The target is NAD kinase (nadK) from Syntrophomonas wolfei subsp. wolfei: MKIILVNNRFKENTEKKAQEIAGQLSALNVEVIIDNGLDEPYAGTVDFIMVLGGDGTMLRAARRYGQRAIPVLGVNMGTVGFLSNIEINELAEYLPLILREEYSLEARMMLEVAVFQQQSLLTRVFCLNELLLRSNSPRMLSFALEISGQKLEPYRGDGLIVSTTTGSTAYSLSAGGPIADPQLDAFIVTPVASHIINKRPLVVSPEREISLHLLEEREAIIGIDGQIKMDFGAENRVLIKRAPHPLLMVNLKAKPFFTSIDRSLQRQ

The starting design is an antibody Fv, numbered sequentially along each chain: VH: EVQLVQSGAEVKKPGASVKVSCKASGYTFTNYWIHWVRQAPGQGLEWIGGINPYGGYTTYRRKFQGRVTMTADTSTSTVYMELSSLRSEDTAVYYCTRDYEGTYLVSPDYWGQGTLVTVSS VL: DVQVTQSPSSLSASVGDRVTITCRSSQSLADSYGDTFLSWYLHKPGKAPQLLIYGISNRFSGVPDRFSGSGSGTDFTLTISSLQPEDFATYYCLQGTHQPYTFGQGTKVEIK

Structure prediction before any mutation:
């Protein structure tokens, strides 16, 4: 069995812990590739991906490996989140099930985001939670949203979020979007501080294509999963589609989504 | 072996432009950003901007916006930085460096040897 | 702009001494997920900067174990446990979390 161990070197003592876990796996004849996020993703064939960290580390792993149809297990290292399945202190208990492949998979829709300058593709990224378009100045944006070529009335406000159902509990929720069951495939389009009162959040078929561009020259930013930021101007356009492959999340320990929401809402 | 090899020293007059090259080898060129950093005489290090060679997306420090242009030629694995409207305070050694994560400057690990640009009347 | 201030600006030390350099930022260098992009460089005249430490405390490949980093939030430290003759240089911290990315003003280490 060959495993990628995804580590986040930008938190305290993570490298040492990753090496300890890799040693434990090697003692069970598991071949381990440690991915610290500093170099190109490992390109070789692997059976399983283990992510050591919270939601931020999982989002990074999803962007690196999510299109490769490999099972991905989130292992929590101390910060409570929505994307981990087991705690680090439970790894030894569940390791036999991992080795025997005795687990279920939950598919999570991803976004494919393409940013253009005029006709030229500048970048293409996959993300698990959301794309955010926002103003990078005190001034409002005026921007166009198109859904499968259908032009909506112009938006005015601070920006717009296009999220997956997994992302419905992230920035989209703070902006007034609905909580969505992550087992559903959909886009959730949530305005940010709209000056146009009748602009409501939209739930959109995953088969649609979503396009955004500015209607006047303004300083704006595209944010992706709260981790990637790109300048966005009047010469840019972004196209958003469902990614070709969902993230395949491993489920070893029952973590009911709806009871987790109740705890999170009580903490507010 | 990762290498970044820069073009040679330049002497320019105020108001001119300079174009410095940075040729990459030993890795997949389009998978890493190239950033530019300069050091004026007696001064510290100053970040100028960066380019994603995949697609040519750029980000520039605001003080250089409008005077700097970065381009990438994937067929030669070479990044170019052009600085226009040169002033005497642009006299510096200019470095290229690579980093995997473009939005953050995470670990610029390999650096070019530097290119001295002298702006004098 | 995030200001990054190093202390001291210069120091003189002997071979074998322990050297400590601090780096303080005007705001937290942790992003919304707690990831911190703080690195340390060694720079000698006429040479390119050399990466020593990234992500606060991770030594870059080939860097001797006498170099170590620590800190959190806004306060960071580079330590050289036993100064060697080749360690005469100017040291910089770099914050890579917030654009524009900014270097500290530098700390010149002179070997006596």
């Amino acid at each position: 069995m060959k495993i990628i161990l995804v580590n986040n070197r930008f938190k305290e003592n993570t490298e040492k812990k990753a090496q300890e876990i890799a040693g434990q796996l090697s003692a069970l004849n598991v071949e381990v590739i440690i991915d610290n996020g500093l170099d190109e993703p490992y390109a070789g064939t692997v059976d399983f991906i283990m992510v050591l960290g919270g939601d931020g580390t999982m989002l990074r792993a999803a962007r690196r490996y999510g299109q490769r149809a490999i099972p991905v297990l989130g292992v929590n290292m101390g910060t409570v989140g929505f994307l981990s399945n087991i705690e680090i202190n439970e790894l030894a208990e569940y390791l036999p099930l991992i080795l025997r492949e005795e687990y279920s998979l939950e598919a999570r829709m991803m976004l494919e985001v393409a940013v253009f300058q005029q006709q030229s593709l500048l970048t293409r990224v996959f993300c698990l939670n959301e794309l955010l378009l926002r103003s990078n100045s005190p001034r409002m944006l005026s921007f166009a949203l198109e859904i499968s070529g259908q032009k909506l009335e112009p938006y005015r406000g601070d920006g717009l979020i296009v999220s997956t159902t997994t992302g419905s509990t992230a920035y989209s929720l703070s902006a007034g979007g609905p909580i969505a069951d992550p087992q559903l495939d959909a886009f959730i389009v949530t305005p940010v501080a709209s000056h146009i009162i009748n602009k409501r959040p939209l739930v959109v078929s995953p088969e649609r294509e979503i396009s955004l561009h500015l209607l006047e020259e303004r300083e704006a930013i595209i944010g992706i999963d709260g981790q990637i930021k790109m300048d966005f101007g009047a010469e840019n356009r972004v196209l958003i589609k469902r990614a070709p492959h969902p993230l395949l999340m491993v489920n070893l320990k029952a973590k009911p989504f709806f009871t987790s929401i109740d705890r999170s809402l009580q903490r507010q | 072996e990762v290498q970044l090899v820069q073009s040679g020293a330049e002497v320019k007059k105020p108001g001119a432009s300079v174009k410095v090259s940075c040729k990459a080898s030993g890795y997949t060129f389009t998978n890493y950003w190239i950033h530019w950093v300069r050091q004026a005489p007696g001064q510290g290090l100053e970040w100028i901007g960066g380019i994603n060679p995949y697609g040519g997306y750029t980000t520039y420090r605001r003080k250089f916006q409008g005077r700097v242009t970065m381009t990438a030629d994937t067929s030669t694995s070479t990044v170019y930085m052009e600085l226009s409207s040169l002033r005497s305070e642009d006299t510096a050694v200019y470095y290229c460096t690579r980093d995997y994560e473009g939005t953050y400057l995470v670990s610029p690990d390999y650096w070019g040897q530097g290119t001295l640009v002298t702006v004098s009347s | 702009d995030v200001q990054v201030t190093q202390s001291p600006s210069s120091l003189s030390a002997s071979v074998g001494d322990r050297v400590t350099i601090t780096c303080r930022s005007s705001q937290s260098l942790a992003d919304s997920y707690g990831d911190t992009f703080l690195s340390w460089y060694l720079h000698k005249p006429g040479k390119a900067p050399q990466l020593l430490i990234y992500g606060i405390s991770n030594r870059f490949s080939g860097v001797p174990d006498r170099f170590s980093g620590s800190g959190s939030g806004t306060d960071f430290t580079l330590t050289i446990s036993s100064l060697q003759p080749e360690d005469f240089a100017t040291y910089y911290c770099l914050q890579g979390t917030h654009q524009p990315y900014t270097f500290g003003q530098g700390t010149k280490v002179e070997i006596k």

The site mixes charged and nonpolar surfaces. The light chain gathers around target R9, F10 and K11, while the first heavy-chain loop meets acidic target D39 and E40. The second heavy-chain loop lies against strands bearing target T123, M230 and D231, and the third reaches target F10, L38, R60 and Q227 to K229. Nothing here is measured: structures and outcomes alike are computed.

Heavy-chain Y54→S + light-chain G55→A probably weakens predicted binding. The serine gives up the tyrosine's contact with target T123 and only grazes target L122, while the alanine settles against target F10 more closely than glycine does. Nonpolar contact is lost in one place and gained in another, and this candidate cannot separate the effects. The starting sequence remains the working design.

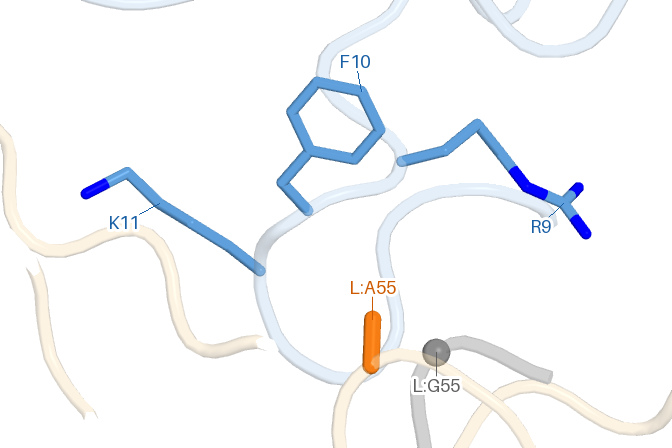
Light-chain G55→A beside target R9, F10 and K11, with the old residue gray, the new one orange and the target blue. Each close-up shows one of several predicted models, with close polar atoms joined by dashes; the text goes by what most predictions agree on, which may be fewer bonds.

Heavy-chain Y54→S + light-chain G34→S is predicted to bind better, and both changes are kept. The contact with target T123 again disappears, as does a hydrogen bond from heavy-chain T28 to target E40. Light-chain S34, like the glycine, only brushes target F10 and K11. These contacts do not explain the gain.

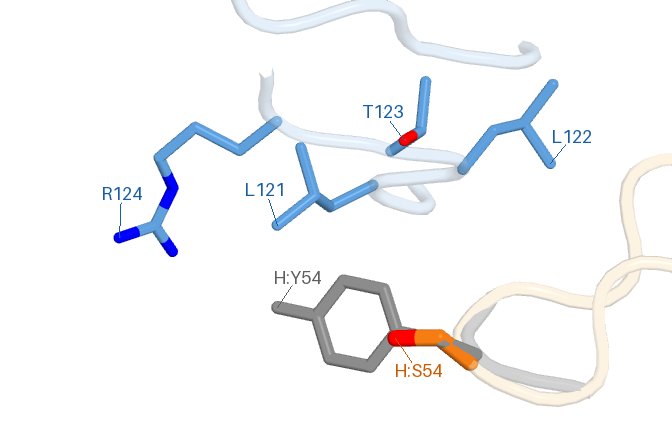
Heavy-chain Y54→S beside target L121, L122, T123 and R124.

Heavy-chain T59→K + light-chain S34→G is predicted to strengthen binding and gives the new working design. Where threonine scarcely reaches target D231, the longer, positive lysine lies against it and forms a salt bridge. The restored glycine stays marginal to the interface. Charge pairing is a plausible cause, although the changes come together and packing also increases at target L38, E40 and Q227.

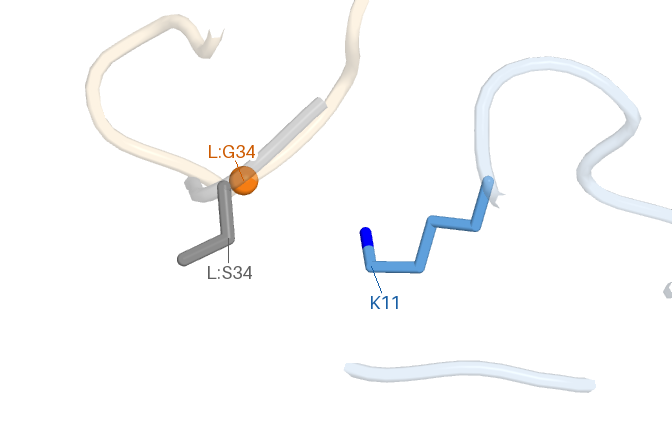
Light-chain S34→G near target K11.

With heavy-chain K59→T + S107→D + P108→F, predicted binding is about the same, and the working design stands. The salt bridge to target D231 goes, but D107 pairs with target R9 and draws closer to target L38 than the serine does. Neither residue at position 108 holds a steady target contact. The new charge pair may simply offset the lost one.

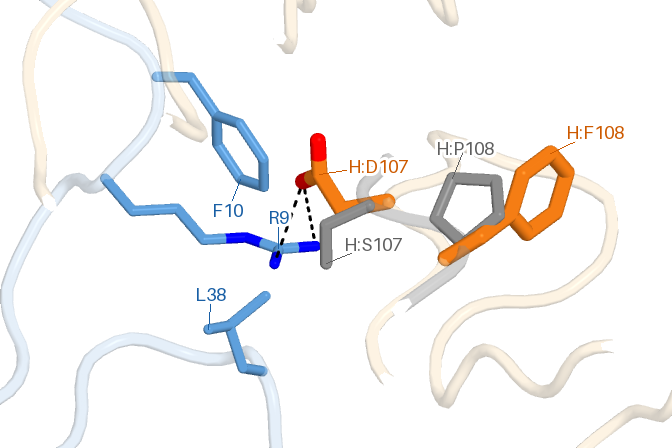
Heavy-chain S107→D + P108→F with target R9, F10 and L38.

Heavy-chain K59→T + V106→Y is probably less likely to bind, by the model, and is set aside. Tyrosine extends the valine's contact with target F10 to target R9, while the salt bridge at target D231 becomes a hydrogen bond. The added surface may not repay that exchange and the heavy-chain packing lost at target L38, E40 and Q227.

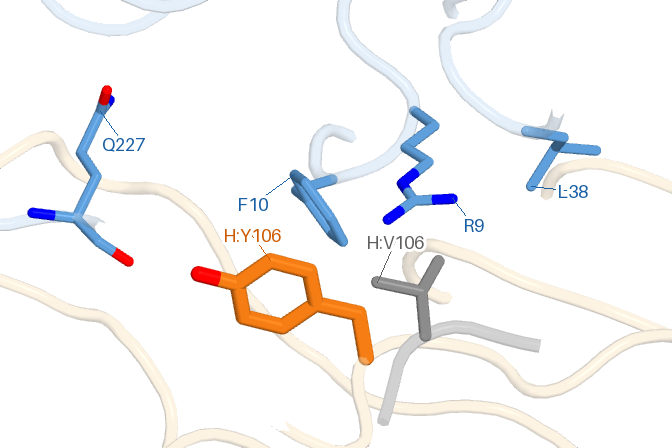
Heavy-chain V106→Y among target R9, F10, L38 and Q227.

Heavy-chain K59→T + light-chain Q99→L is predicted to bind far more weakly and is dropped. Leucine rests against target K229, where glutamine has no lasting contact, and threonine again offers target D231 only a hydrogen bond. Heavy-chain Y32 also loses its hydrogen bond to target D39. A nonpolar group beside a lysine's charge could be unfavorable, but the contacts hardly account for so large a fall.

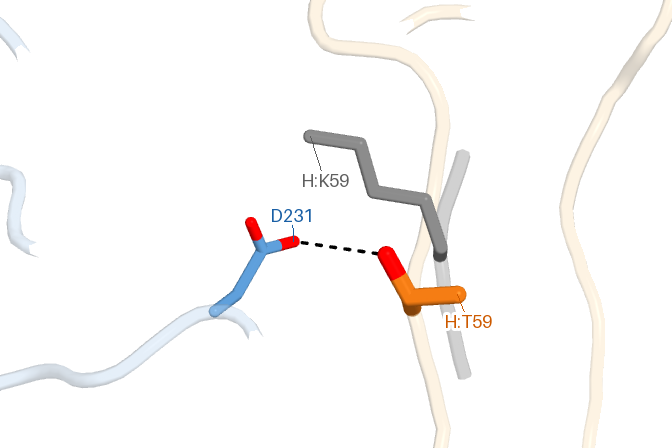
Heavy-chain K59→T beside target D231.

Heavy-chain T28→R + K59→T is predicted to weaken binding greatly, so neither change is kept. Arginine could in principle pair with target E40, yet it remains as peripheral as the threonine it replaces. The salt bridge to target D231 thus gives way to a hydrogen bond with no new charge pair in return. The size of the loss remains unexplained.

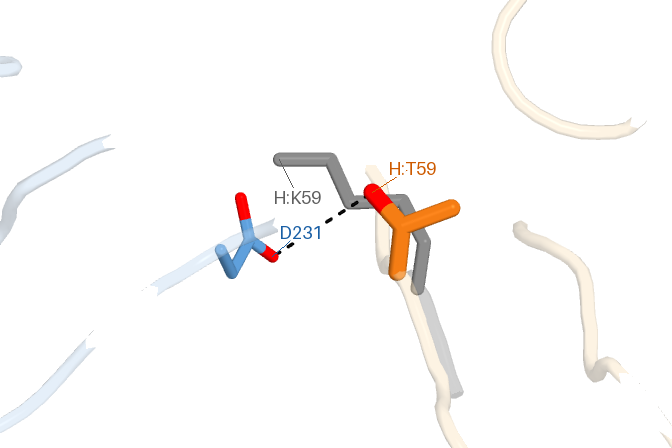
Target D231 and the heavy-chain change K59→T.

Heavy-chain K59→T + V106→F + light-chain S32→D is predicted to bind more tightly and becomes the working design. Light-chain D32 forms a hydrogen bond with target Y171, where serine only skims target G226, and heavy-chain T59 forms one with target D231. Although larger than valine, heavy-chain F106 has no steady target contact. Instead, its neighbor L105 takes over against target F10, and heavy-chain Y104 gains a hydrogen bond to target Q227 and contact with target I228. The loop may be seated better, but no single change can claim the gain.

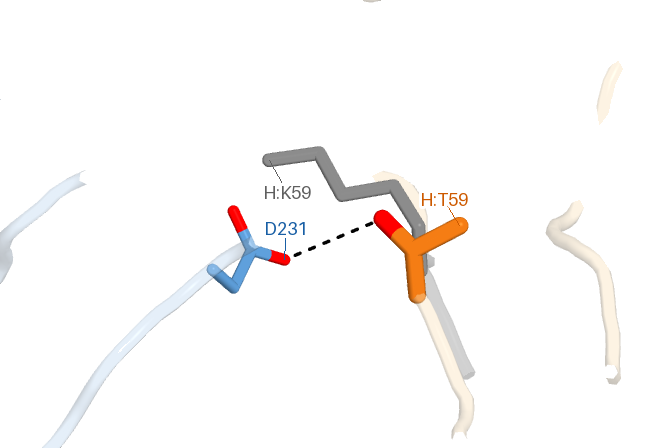
Heavy-chain K59→T shown with target D231.

Heavy-chain W33→Y + Y57→W + light-chain H98→D leaves predicted binding essentially unchanged and is not adopted. Heavy-chain position 33 stays off the target. W57 spreads over more of the target strands but lacks the tyrosine's hydrogen bond to the backbone of target D231. Light-chain D98 forms a salt bridge with target K229, which histidine does not engage, while hydrogen bonds to target D39 and Y171 vanish. Gains and losses appear to cancel.

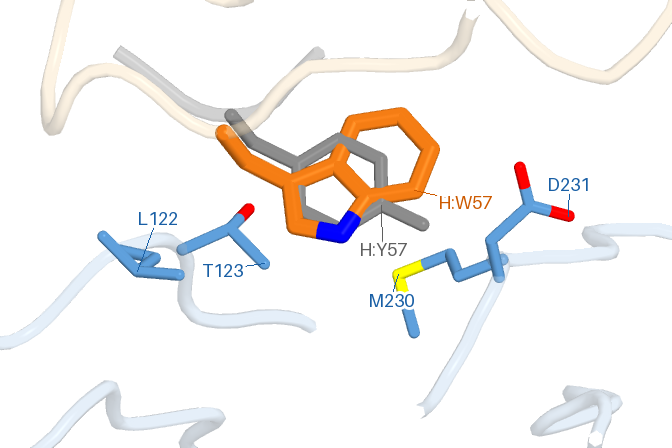
Heavy-chain Y57→W with target L122, T123, M230 and D231.

Light-chain S57→T + H98→D is about as likely to bind, by the model, as the working design, which is retained. Threonine, like serine, sits at the fringe near target E12. Aspartate again pairs with target K229, but light-chain Y33 and T36 lose their hydrogen bonds to the target backbone at D225 and F10, perhaps offsetting any benefit.

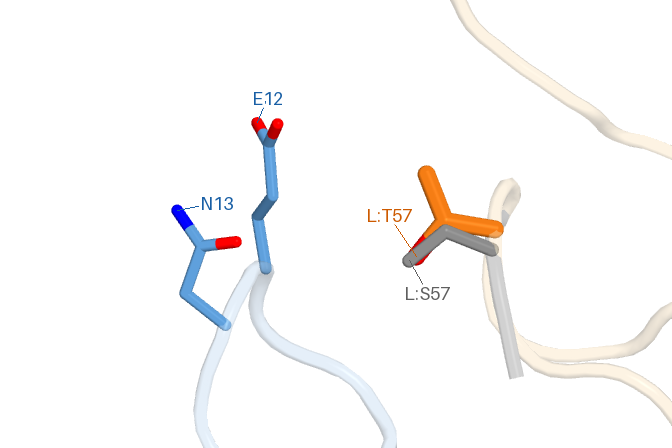
Light-chain S57→T near target E12 and N13.

Heavy-chain W33→Y + S107→A + light-chain H98→D makes no clear difference to predicted binding and is not carried forward. Heavy-chain Y33 finds no steady partner, and A107 is as loosely associated with target L38 as the serine is. The salt bridge from light-chain D98 to target K229 recurs. Its repeated appearance without a gain suggests that it is worth little here, possibly because pairing charges costs them favorable contact with water.

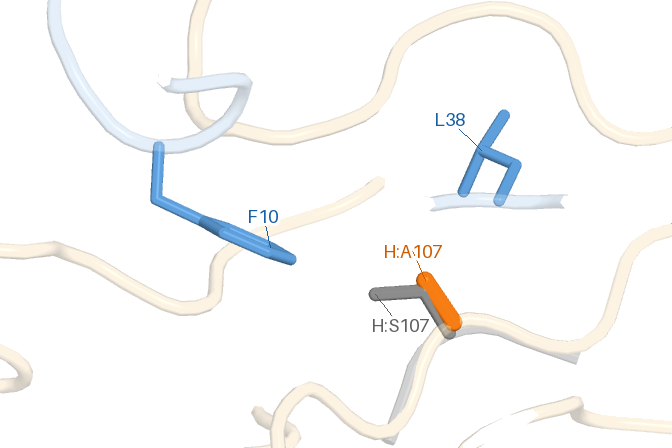
Heavy-chain S107→A beside target F10 and L38.

Heavy-chain Y57→F + Y100→Q + L105→D is predicted to bind far worse and is discarded. The model cannot place this candidate reliably, so only the old contacts offer clues. Y57 bonds to the backbone of target D231, Y100 lies along target D39 to P41, and L105 touches target F10 and R60. Removing a hydroxyl, removing a ring and putting a charge beside target F10 could each contribute.

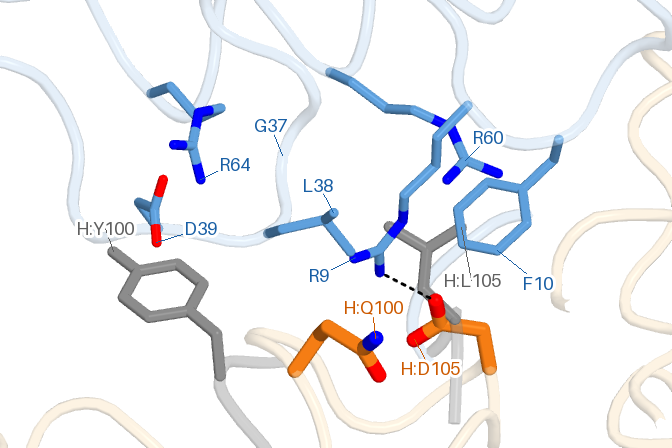
Heavy-chain Y100→Q + L105→D with target residues including F10, L38, D39 and R60.

Heavy-chain G102→D, on its own, is predicted to weaken binding, and glycine stays. Neither residue contacts the target steadily, yet neighboring T103 loses its hydrogen bond to the backbone of target K229. Heavy-chain T59 and R62 also lose their links to target D231 and E219. Glycine allows backbone shapes that other residues resist, so the loop may need it to position T103.

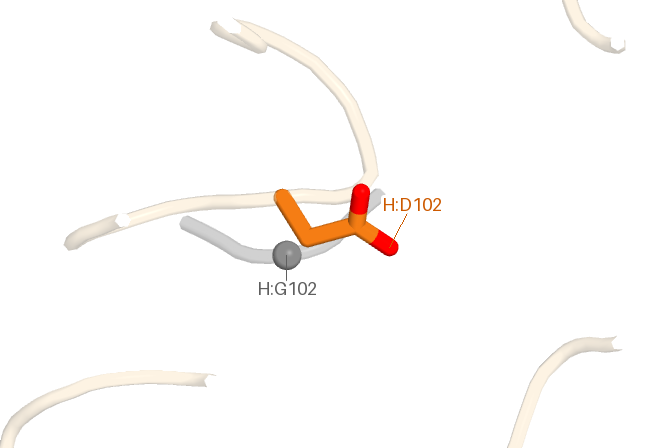
Heavy-chain G102→D, with no target residue near enough to be drawn.

Heavy-chain L105→F + light-chain S57→T + H98→D is predicted to bind better and takes over as the working design. Phenylalanine keeps the leucine's partners, target F10 and R60, and its flat ring suits both an aromatic neighbor and an arginine. Heavy-chain Y104 now also leans on target R60, and T103 pairs backbone to backbone with target K229, although the bond to target Y171 is lost. Light-chain T57 has no steady contact, and D98 merely grazes target K229. Because those light-chain changes are neutral together without it, F105 is the likely source of the gain.

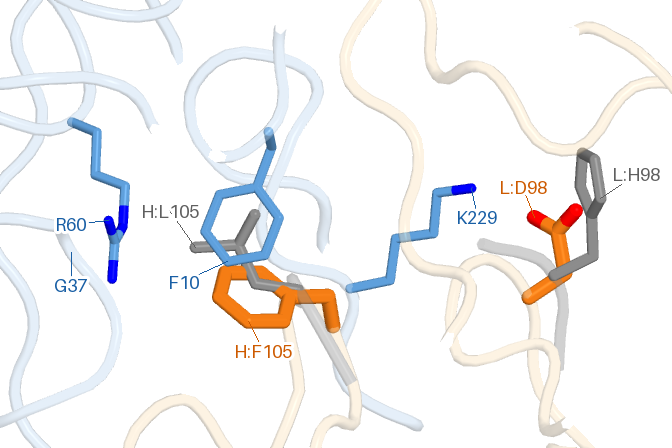
Heavy-chain L105→F + light-chain H98→D with target F10, G37, R60 and K229.

Heavy-chain Y57→M is predicted to bind about equally well, and tyrosine is retained. Methionine preserves contact with target T123 and M230 but gives up target L122 and the backbone bond at target D231, while light-chain D32 regains target Y171. Nonpolar bulk may matter more at this position than the hydroxyl does.

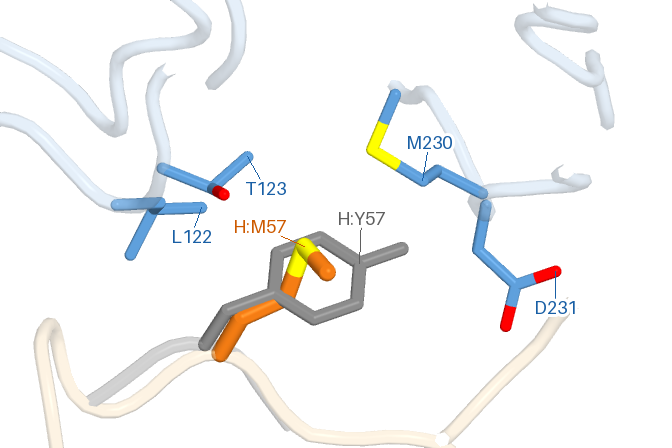
Heavy-chain Y57→M with target L122, T123, M230 and D231.

The best design overall carries heavy-chain Y54→S + L105→F + V106→F and light-chain S32→D + S57→T + H98→D. It is predicted to bind far better than the start, with a confidently modelled interface.

Its sequence is: VH: EVQLVQSGAEVKKPGASVKVSCKASGYTFTNYWIHWVRQAPGQGLEWIGGINPSGGYTTYRRKFQGRVTMTADTSTSTVYMELSSLRSEDTAVYYCTRDYEGTYFFSPDYWGQGTLVTVSS VL: DVQVTQSPSSLSASVGDRVTITCRSSQSLADDYGDTFLSWYLHKPGKAPQLLIYGITNRFSGVPDRFSGSGSGTDFTLTISSLQPEDFATYYCLQGTDQPYTFGQGTKVEIK

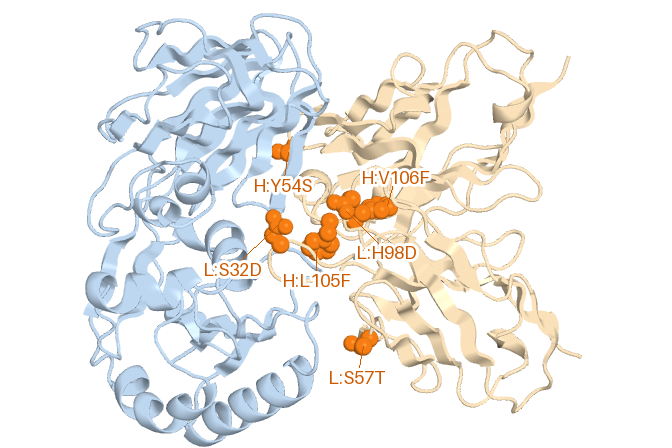
The whole final complex, with the target pale blue, the binder pale orange and the side chains that differ from the start as orange spheres.

The predictions favor a binder that surrounds target F10 with aromatic side chains, here heavy-chain F105 and light-chain F37 and Y54. Target R60 takes both the rings of heavy-chain Y104 and F105 and the negative charge of heavy-chain E101. Target D39 to P41 is met by the ring of heavy-chain Y100, hydrogen bonds from heavy-chain N31 and Y32, and a salt bridge from heavy-chain R98. Light-chain Y33, D35, T36 and N58 supply polar contacts along target N8 to K11. Most of these positions are never varied, so their roles rest on the modelled structure.

Among the varied positions, the predictions favor an aromatic ring at heavy-chain 105 and glycine at 102, and they accept tyrosine or methionine at heavy-chain 57 and a small residue at heavy-chain 54. Salt bridges to target D231 and K229 appear optional, though giving up the former seems to need compensation elsewhere. The predictions disfavor aspartate at heavy-chain 102. With less certainty about the individual cause, they also disfavor the combinations that place aspartate at heavy-chain 105 and glutamine at 100, arginine at heavy-chain 28, or leucine at light-chain 99.